Substitutions in a minibinder for a putative Se/S carrier protein

An arginine projects from a loop of the target, a putative Se/S carrier protein-like domain-containing protein from Eubacteriales, to meet an 83-residue minibinder. All structures and outcomes here are computed, without experimental confirmation.

Target sequence: MSSSIYVITFNSTHHAIRFEKILKELNFVITTIPTPREISSSCGLSIKFEEKAFEDIKFNIKKFDIEYYGIFKVTKLNNGKKEILKLS

Starting binder: MTNLSDEELWRKMKEMVRRMPKKVRRRIRRVLSLLSRREIVEAFREQYGIVEEYNDPDNPGPQDYEFFLYLLKRKVEEKRAAQ

Structure prediction before any mutation:
């Protein structure tokens, strides 16, 4: 089981819901989740996506002019803490 | 998915709502009034299971409240689309 997830975070619920709808219509495998506490964004909604979709996700952010906070890889460490890596 | 009973989930949902800041709680309760208990428990079961993977479902914070509101609103939309 992978201990890492990939998430897109947002500055508002509106942007999160808009991109969620776009990605679902394009048949991306996504899950809307509560923003991990370790990420300091102003919106509590984030979209989890598969690592293999990262380039396609970035393409669609640009194509649809999606306003977002960041894209992160979140890894749960053996000590229960999380490692946050900002990818974009 | 959690193995908690519907009754236990209902109790946990009420406790979470009780602990919310007043402004957030008012928003949540307005949406709750549009749903049956069964629909609310279904939404909270999803909440609990997903939050368990990423945060702490027994110690929720503002992002978890926002997520619950999202799930409830989605349930309302599904209900209206089925009519």
């Amino acid at each position: 089981m992978s201990s890492s997830i990939y998430v897109i975070t947002f500055n508002s619920t509106h942007h999160a819901i808009r991109f969620e709808k776009i990605l679902k219509e394009l048949n991306f495998v996504i899950t809307t989740i509560p923003t991990p506490r370790e990420i300091s964004s102003s919106c509590g909604l984030s979209i989890k996506f598969e690592e293999k979709a990262f380039e396609d996700i970035k393409f669609n952010i640009k194509k649809f002019d999606i306003e977002y906070y960041g894209i992160f890889k979140v890894t749960k460490l053996n000590n229960g803490k999380k490692e946050i890596l900002k990818l974009s | 998915m959690t193995n908690l009973s519907d009754e236990e989930l209902w109790r946990k949902m009420k406790e979470m709502v009780r602990r919310m800041p007043k402004k957030v709680r008012r928003r949540i309760r307005r949406v709750l009034s549009l749903l049956s208990r069964r629909e609310i428990v279904e939404a909270f079961r999803e909440q609990y299971g997903i939050v368990e993977e990423y945060n702490d479902p027994d110690n929720p914070g503002p992002q978890d409240y926002e997520f619950f509101l999202y799930l409830l609103k989605r349930k309302v939309e599904e209900k209206r689309a089925a009519q």

The binder faces the target with helices 3 and 4 and the loop between them. Each round makes substitutions in the running best, initially this starting binder.

Round 1. Q: Is N59→I + E66→K predicted to gain or lose affinity? Loop residue N59 hydrogen-bonds through its backbone to target R37; E66, on helix 4, hydrogen-bonds to target T13 and touches G44. A: It loses a great deal. I59 keeps the backbone bond, but K66 drops the bond to T13, making the charge reversal the likelier cause.

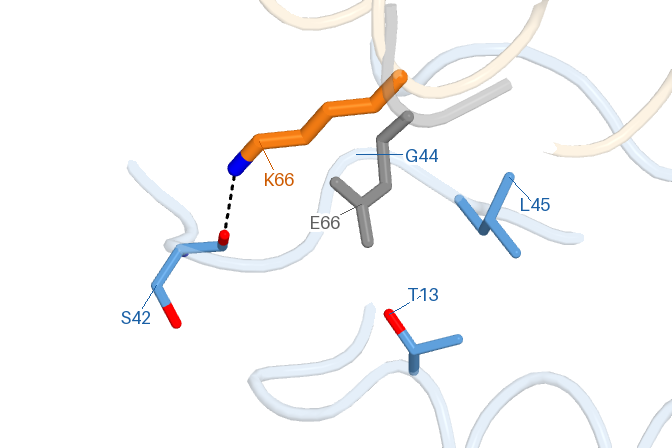
E66→K near target T13, S42, G44 and L45, with the old side chain gray, the new orange and target residues blue. Each close-up shows one of several predicted models, with close polar atoms joined by dashes; the text counts only contacts that most of the models share.

Round 2. Q: True or false: P60→Y + Q63→W would cost predicted binding. Loop residue P60 grazes target R37; Q63, on helix 4, rests against target T35, R37 and G44. A: True, and heavily. Y60 still only grazes R37, while W63 leaves it for target S42 and C43. The indole may be too bulky for this loop.

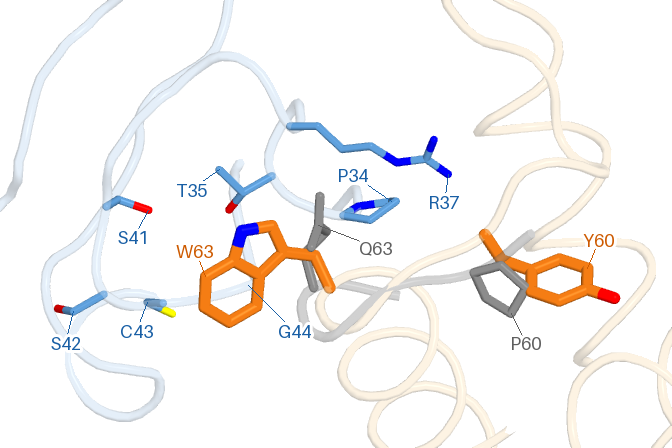
Q63→W + P60→Y near target T35, R37, S42, C43 and G44.

Round 3. Q: Would E53→D + D64→E make a stronger or weaker candidate? E53, on helix 3, has no lasting target contact; D64, on helix 4, forms a salt bridge with target R37. A: Weaker, by prediction. E64 preserves the bridge and D53 stays unengaged, so the contacts offer no explanation.

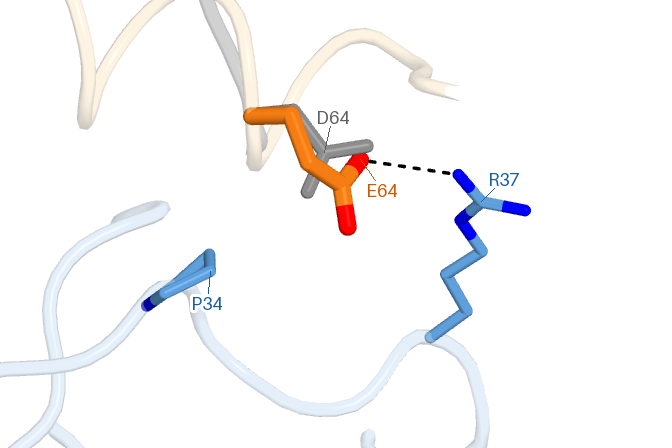
D64→E beside target P34 and R37.

Round 4. Q: Is the computed effect of P60→A + F67→E on affinity positive, negative or null? P60 brushes target R37; F67, on helix 4, lies against target T32, I33, P34 and L45. A: Strongly negative. No reliable binding arrangement emerges, plausibly because a carboxylate is costly to bury against this largely nonpolar patch.

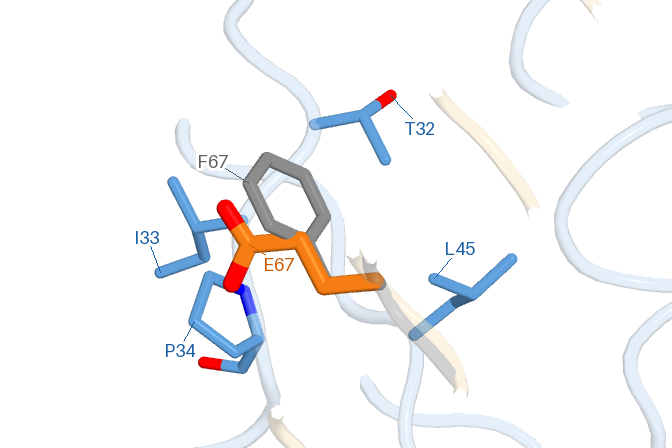
F67→E laid onto the earlier pose, with target T32, I33, P34 and L45.

Round 5. Q: In which direction does D64→L + F67→M push predicted binding? D64 pairs with target R37, and F67 covers the nonpolar patch. A: Downward. M67 reaches the same target residues, but L64 trades the salt bridge for contact with target P34, and binder N55 also releases R37. Either that loosening or the missing ring could be responsible.

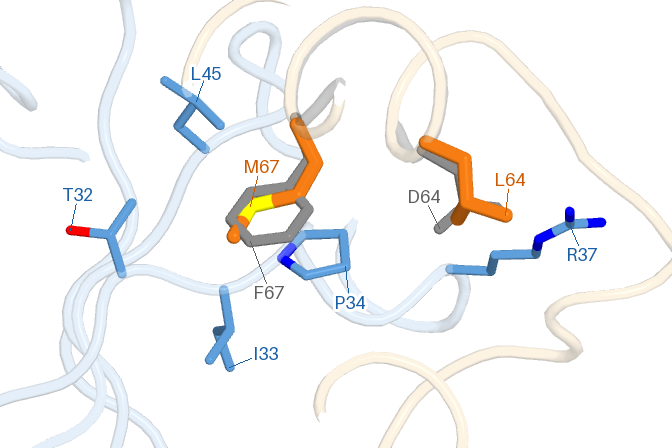
F67→M + D64→L with target T32, I33, P34, R37 and L45.

Round 6. Q: True or false: E15→R + Q63→E + F67→P + K73→Q is predicted to bind less tightly than the running best. Q63 meets the target loop and F67 the patch; E15 (helix 1) and K73 (helix 4) lack steady contacts. A: True, far less tightly. The binder cannot be placed with confidence. Proline probably distorts helix 4 as well as removing the ring.

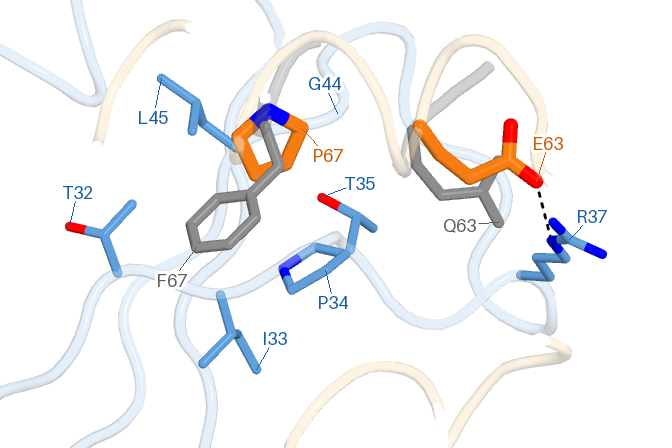
F67→P + Q63→E near target P34, T35, R37, G44 and L45.

Round 7. Q: Would P60→D + Q63→F + D64→Y + F67→E be a stronger or weaker candidate? The first three original residues border target R37, while F67 sits on the patch. A: Much weaker, the prediction suggests. The pose is again uncertain. Glutamate at 67 is a recurring suspect, though never tested alone.

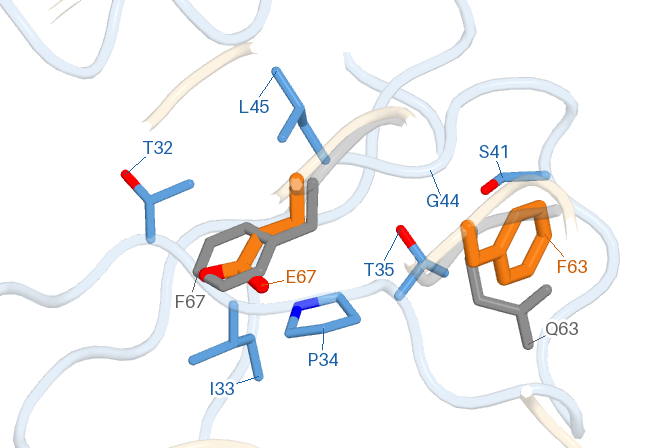
F67→E + Q63→F near target I33, P34, T35, G44 and L45.

Round 8. Q: Is the modelled effect of D56→N + D64→A + F67→Y + Y70→L positive, negative or null? Loop residue D56 skims target R37, D64 pairs with it, and F67 covers the patch. Y70, on helix 4, hydrogen-bonds to target E20 and touches T32 and L45. A: Strongly negative. Y67 adds a hydrogen bond to the T32 backbone, but L70 retains only L45, and A64 cannot form a salt bridge. These losses probably outweigh the gain.

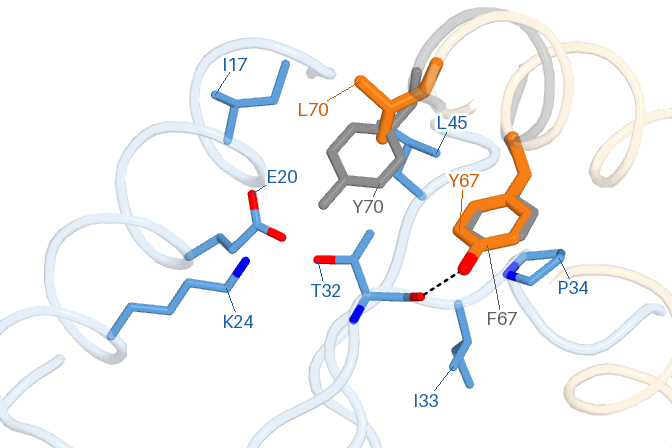
F67→Y + Y70→L with target E20, T32, I33, P34 and L45.

Round 9. Q: Which way does Q63→R + L69→Y push computed binding? Q63 contacts target T35, R37 and G44; L69, on helix 4, has no regular target partner. A: Downward. R63 hydrogen-bonds to the backbones of target P36, I39 and S41, while Y69 stays free. Confining a long, positive side chain near R37 may cost more than those bonds return.

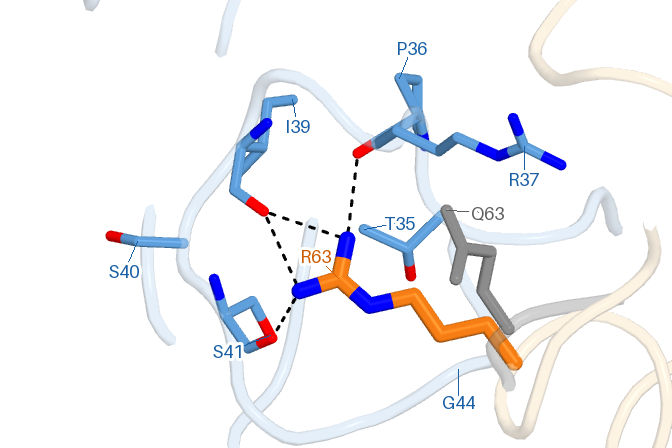
Q63→R among target T35, P36, R37, I39, S41 and G44.

Round 10. Q: Does V51→A + F67→L gain or lose predicted affinity? V51, on helix 3, grazes target P34, part of the patch beneath F67. A: It loses affinity. A51 falls out of contact and L67 misses target I33, suggesting that smaller side chains cover this surface less well.

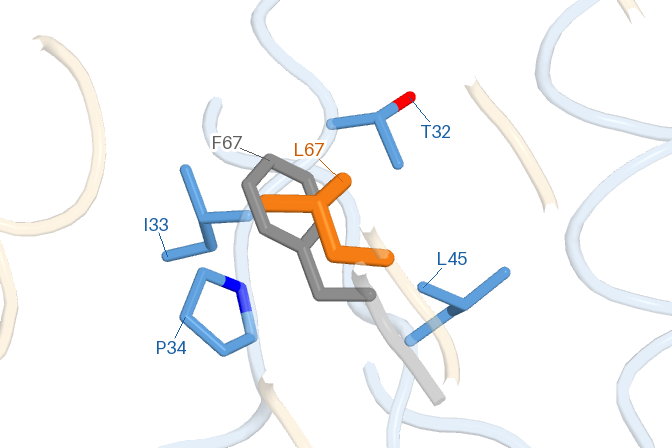
F67→L against target T32, I33, P34 and L45.

Round 11. Q: True or false: V31→L + P57→A would cost predicted binding. Neither V31, on helix 2, nor P57, in the loop, steadily touches the target. A: False; predicted binding improves, and this becomes the running best. Neither new residue engages the target, so contacts do not explain the gain. Altered internal packing or loop flexibility might.

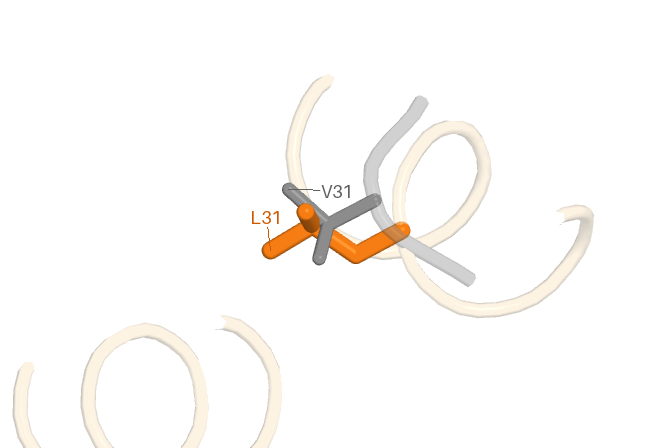
V31→L, with no target residue close enough to draw.

Round 12. Q: Would N55→Q + P60→W make a stronger or weaker candidate? N55, on helix 3, hydrogen-bonds to the backbones of target T35 and R37; P60 brushes R37. A: Weaker, as modelled. Q55 exchanges the T35 bond for one to target K82, W60 adds no contact, and binder Y54 loses target K48. The longer amide may shift helix 3 unfavorably.

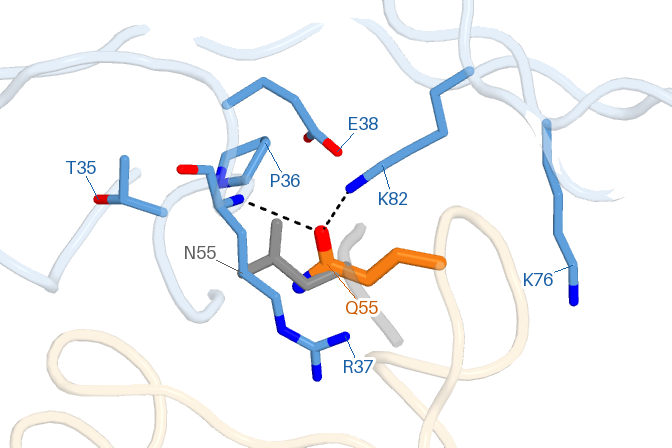
N55→Q near target T35, R37 and K82, with the old binder laid onto the new pose.

Round 13. Q: Is the predicted effect of I28→V + I50→F on affinity positive, negative or null? I28, on helix 2, lacks steady target contact; I50, on helix 3, touches target I33 and P34. A: Positive, and both substitutions carry forward. F50 meets target T31 and P34, and binder V51 and Y54 also settle against P34. With V28 out of contact, broader nonpolar coverage is the likelier explanation.

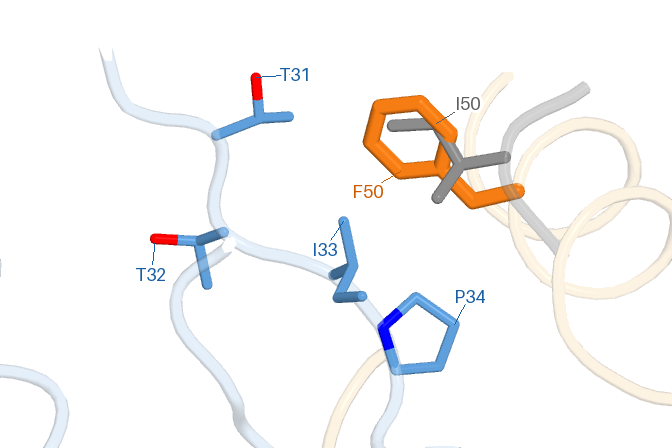
I50→F beside target T31, T32, I33 and P34.

Round 14. Q: In which direction does G61→R + Y70→M push modelled binding? Loop residue G61 skims target R37; Y70 hydrogen-bonds to target E20 and leans on T32 and L45. A: Sharply downward. M70 loses E20, while R61 bonds to the target T35 backbone but brings positive charge close to R37. Both the lost bond and the repulsion could contribute.

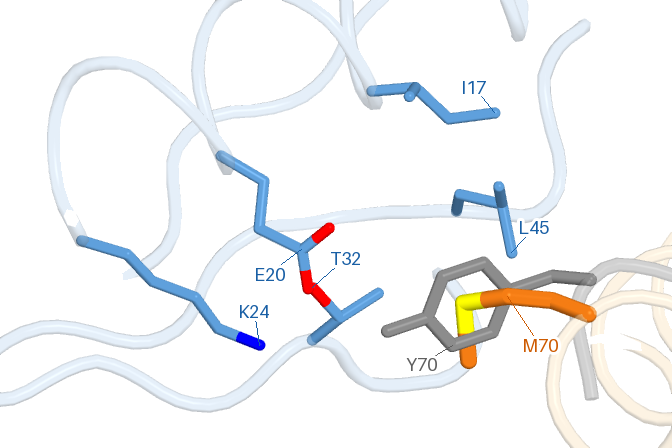
Y70→M with target I17, E20, K24, T32 and L45.

Round 15. Q: True or false: V51→N + N59→Q + Q63→R + E66→L is expected to bind less tightly than the running best. V51 touches target P34 and N59 bonds to target R37. Q63 now bonds to the target backbone at I39 and S42, and E66 at G44. A: True, by a wide margin. N51 keeps P34 and R63 again finds backbone partners, but Q59 disengages and L66 loses G44. Those missing polar contacts may explain part of the drop.

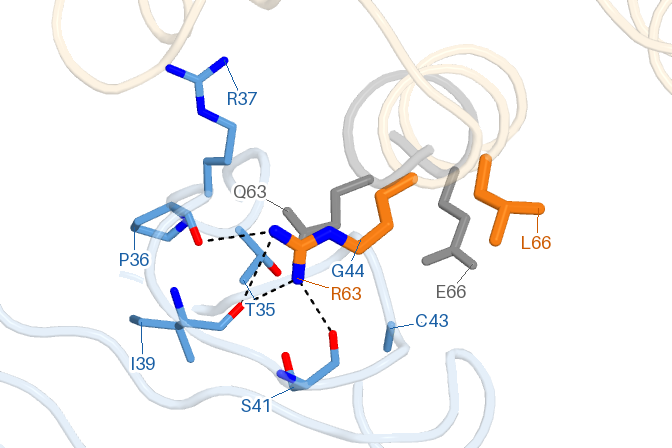
Q63→R + E66→L near target T35, P36, I39, S41 and G44.

Round 16. Q: Does F50→N + P60→H + Q63→E + F67→M gain or lose computed affinity? Both phenylalanines touch target P34, P60 grazes target R37, and Q63 bonds to the target loop's backbone. A: It loses a great deal. E63 swaps its backbone bonds for a salt bridge with R37, N50 leaves P34, and H60 and M67 keep their predecessors' contacts. Removing two rings may outweigh the new charge pair.

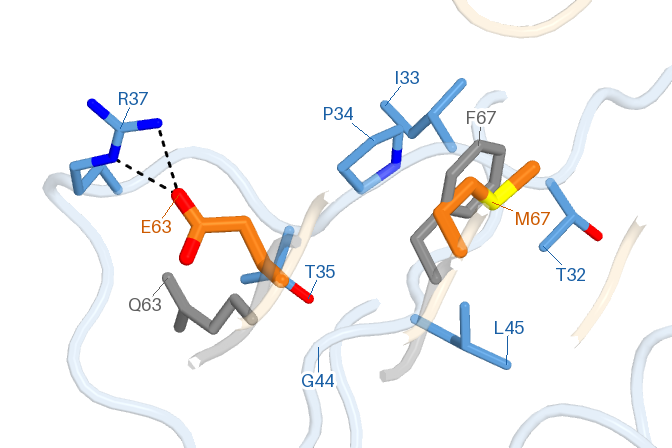
Q63→E + F67→M with target I33, P34, R37, G44 and L45.

Round 17. Q: True or false: N55→D + D64→Y + E66→Y + Y70→R would cost predicted binding. The original residues make polar contacts with target T35, R37, G44 and E20. A: True, severely. No dependable pose is found, perhaps because so many polar anchors change at once.

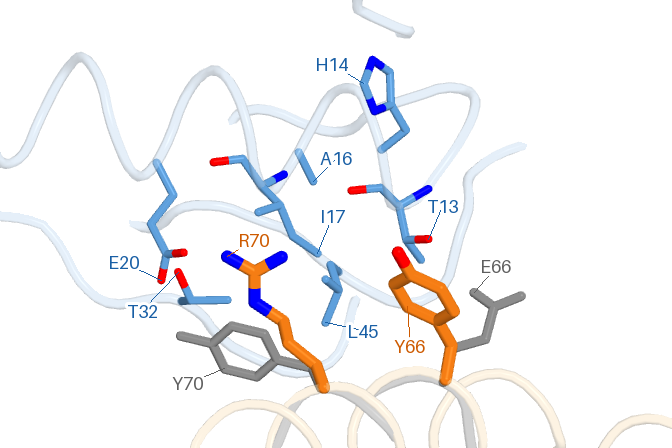
Y70→R + E66→Y laid onto the earlier pose, near target T13, E20, T32 and L45.

Round 18. Q: Would Q47→H + E52→A + Q63→N + L69→H be a stronger or weaker candidate? Q63 touches target T35 and G44 and bonds to the I39 and S42 backbones; Q47 and E52 (helix 3) and L69 lack steady contacts. A: Stronger, by prediction, and all four are kept. N63 bonds to the T35 backbone, and binder E66 regains its bond to target T13. The shorter amide may fit better, though the other three could help without touching the target.

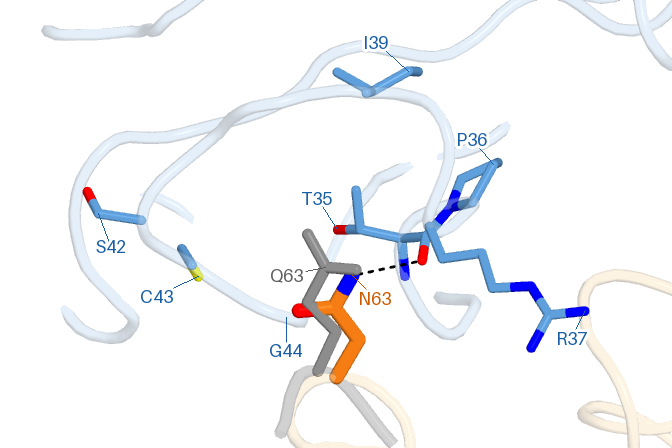
Q63→N among target T35, R37, I39, S42 and G44.

The overall best carries I28→V + V31→L + Q47→H + I50→F + E52→A + P57→A + Q63→N + L69→H. Its interface is confidently modelled, and it is predicted to bind far better than the starting binder.

Final binder: MTNLSDEELWRKMKEMVRRMPKKVRRRVRRLLSLLSRREIVEAFREHYGFVAEYNDADNPGPNDYEFFHYLLKRKVEEKRAAQ

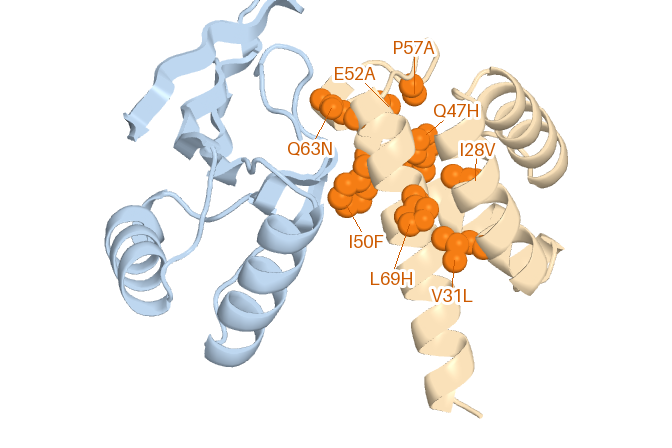
The whole final complex, with the target pale blue, the binder pale orange and side chains that differ from the start as orange spheres.

The predictions favor aromatic side chains at binder positions 50, 54 and 67, gathered around target I33 and P34. Every variant replacing F67 fares worse, although each also changes something else. Y54, never substituted, additionally hydrogen-bonds to target K48 and K82. Tyrosine suits position 70, laying its ring against target T32 and L45 while bonding to E20.

Along the target loop, the predictions favor compact polar residues: asparagines at binder positions 55 and 63 to bond with the backbone, glutamate at 66 for target T13 and G44, and the original aspartate at 64, which pairs with target R37 in earlier designs. They argue against charge, proline or smaller side chains at 67, bulky or charged residues at 63, added positive charge near R37, and giving up the hydrogen bonds at 66 and 70.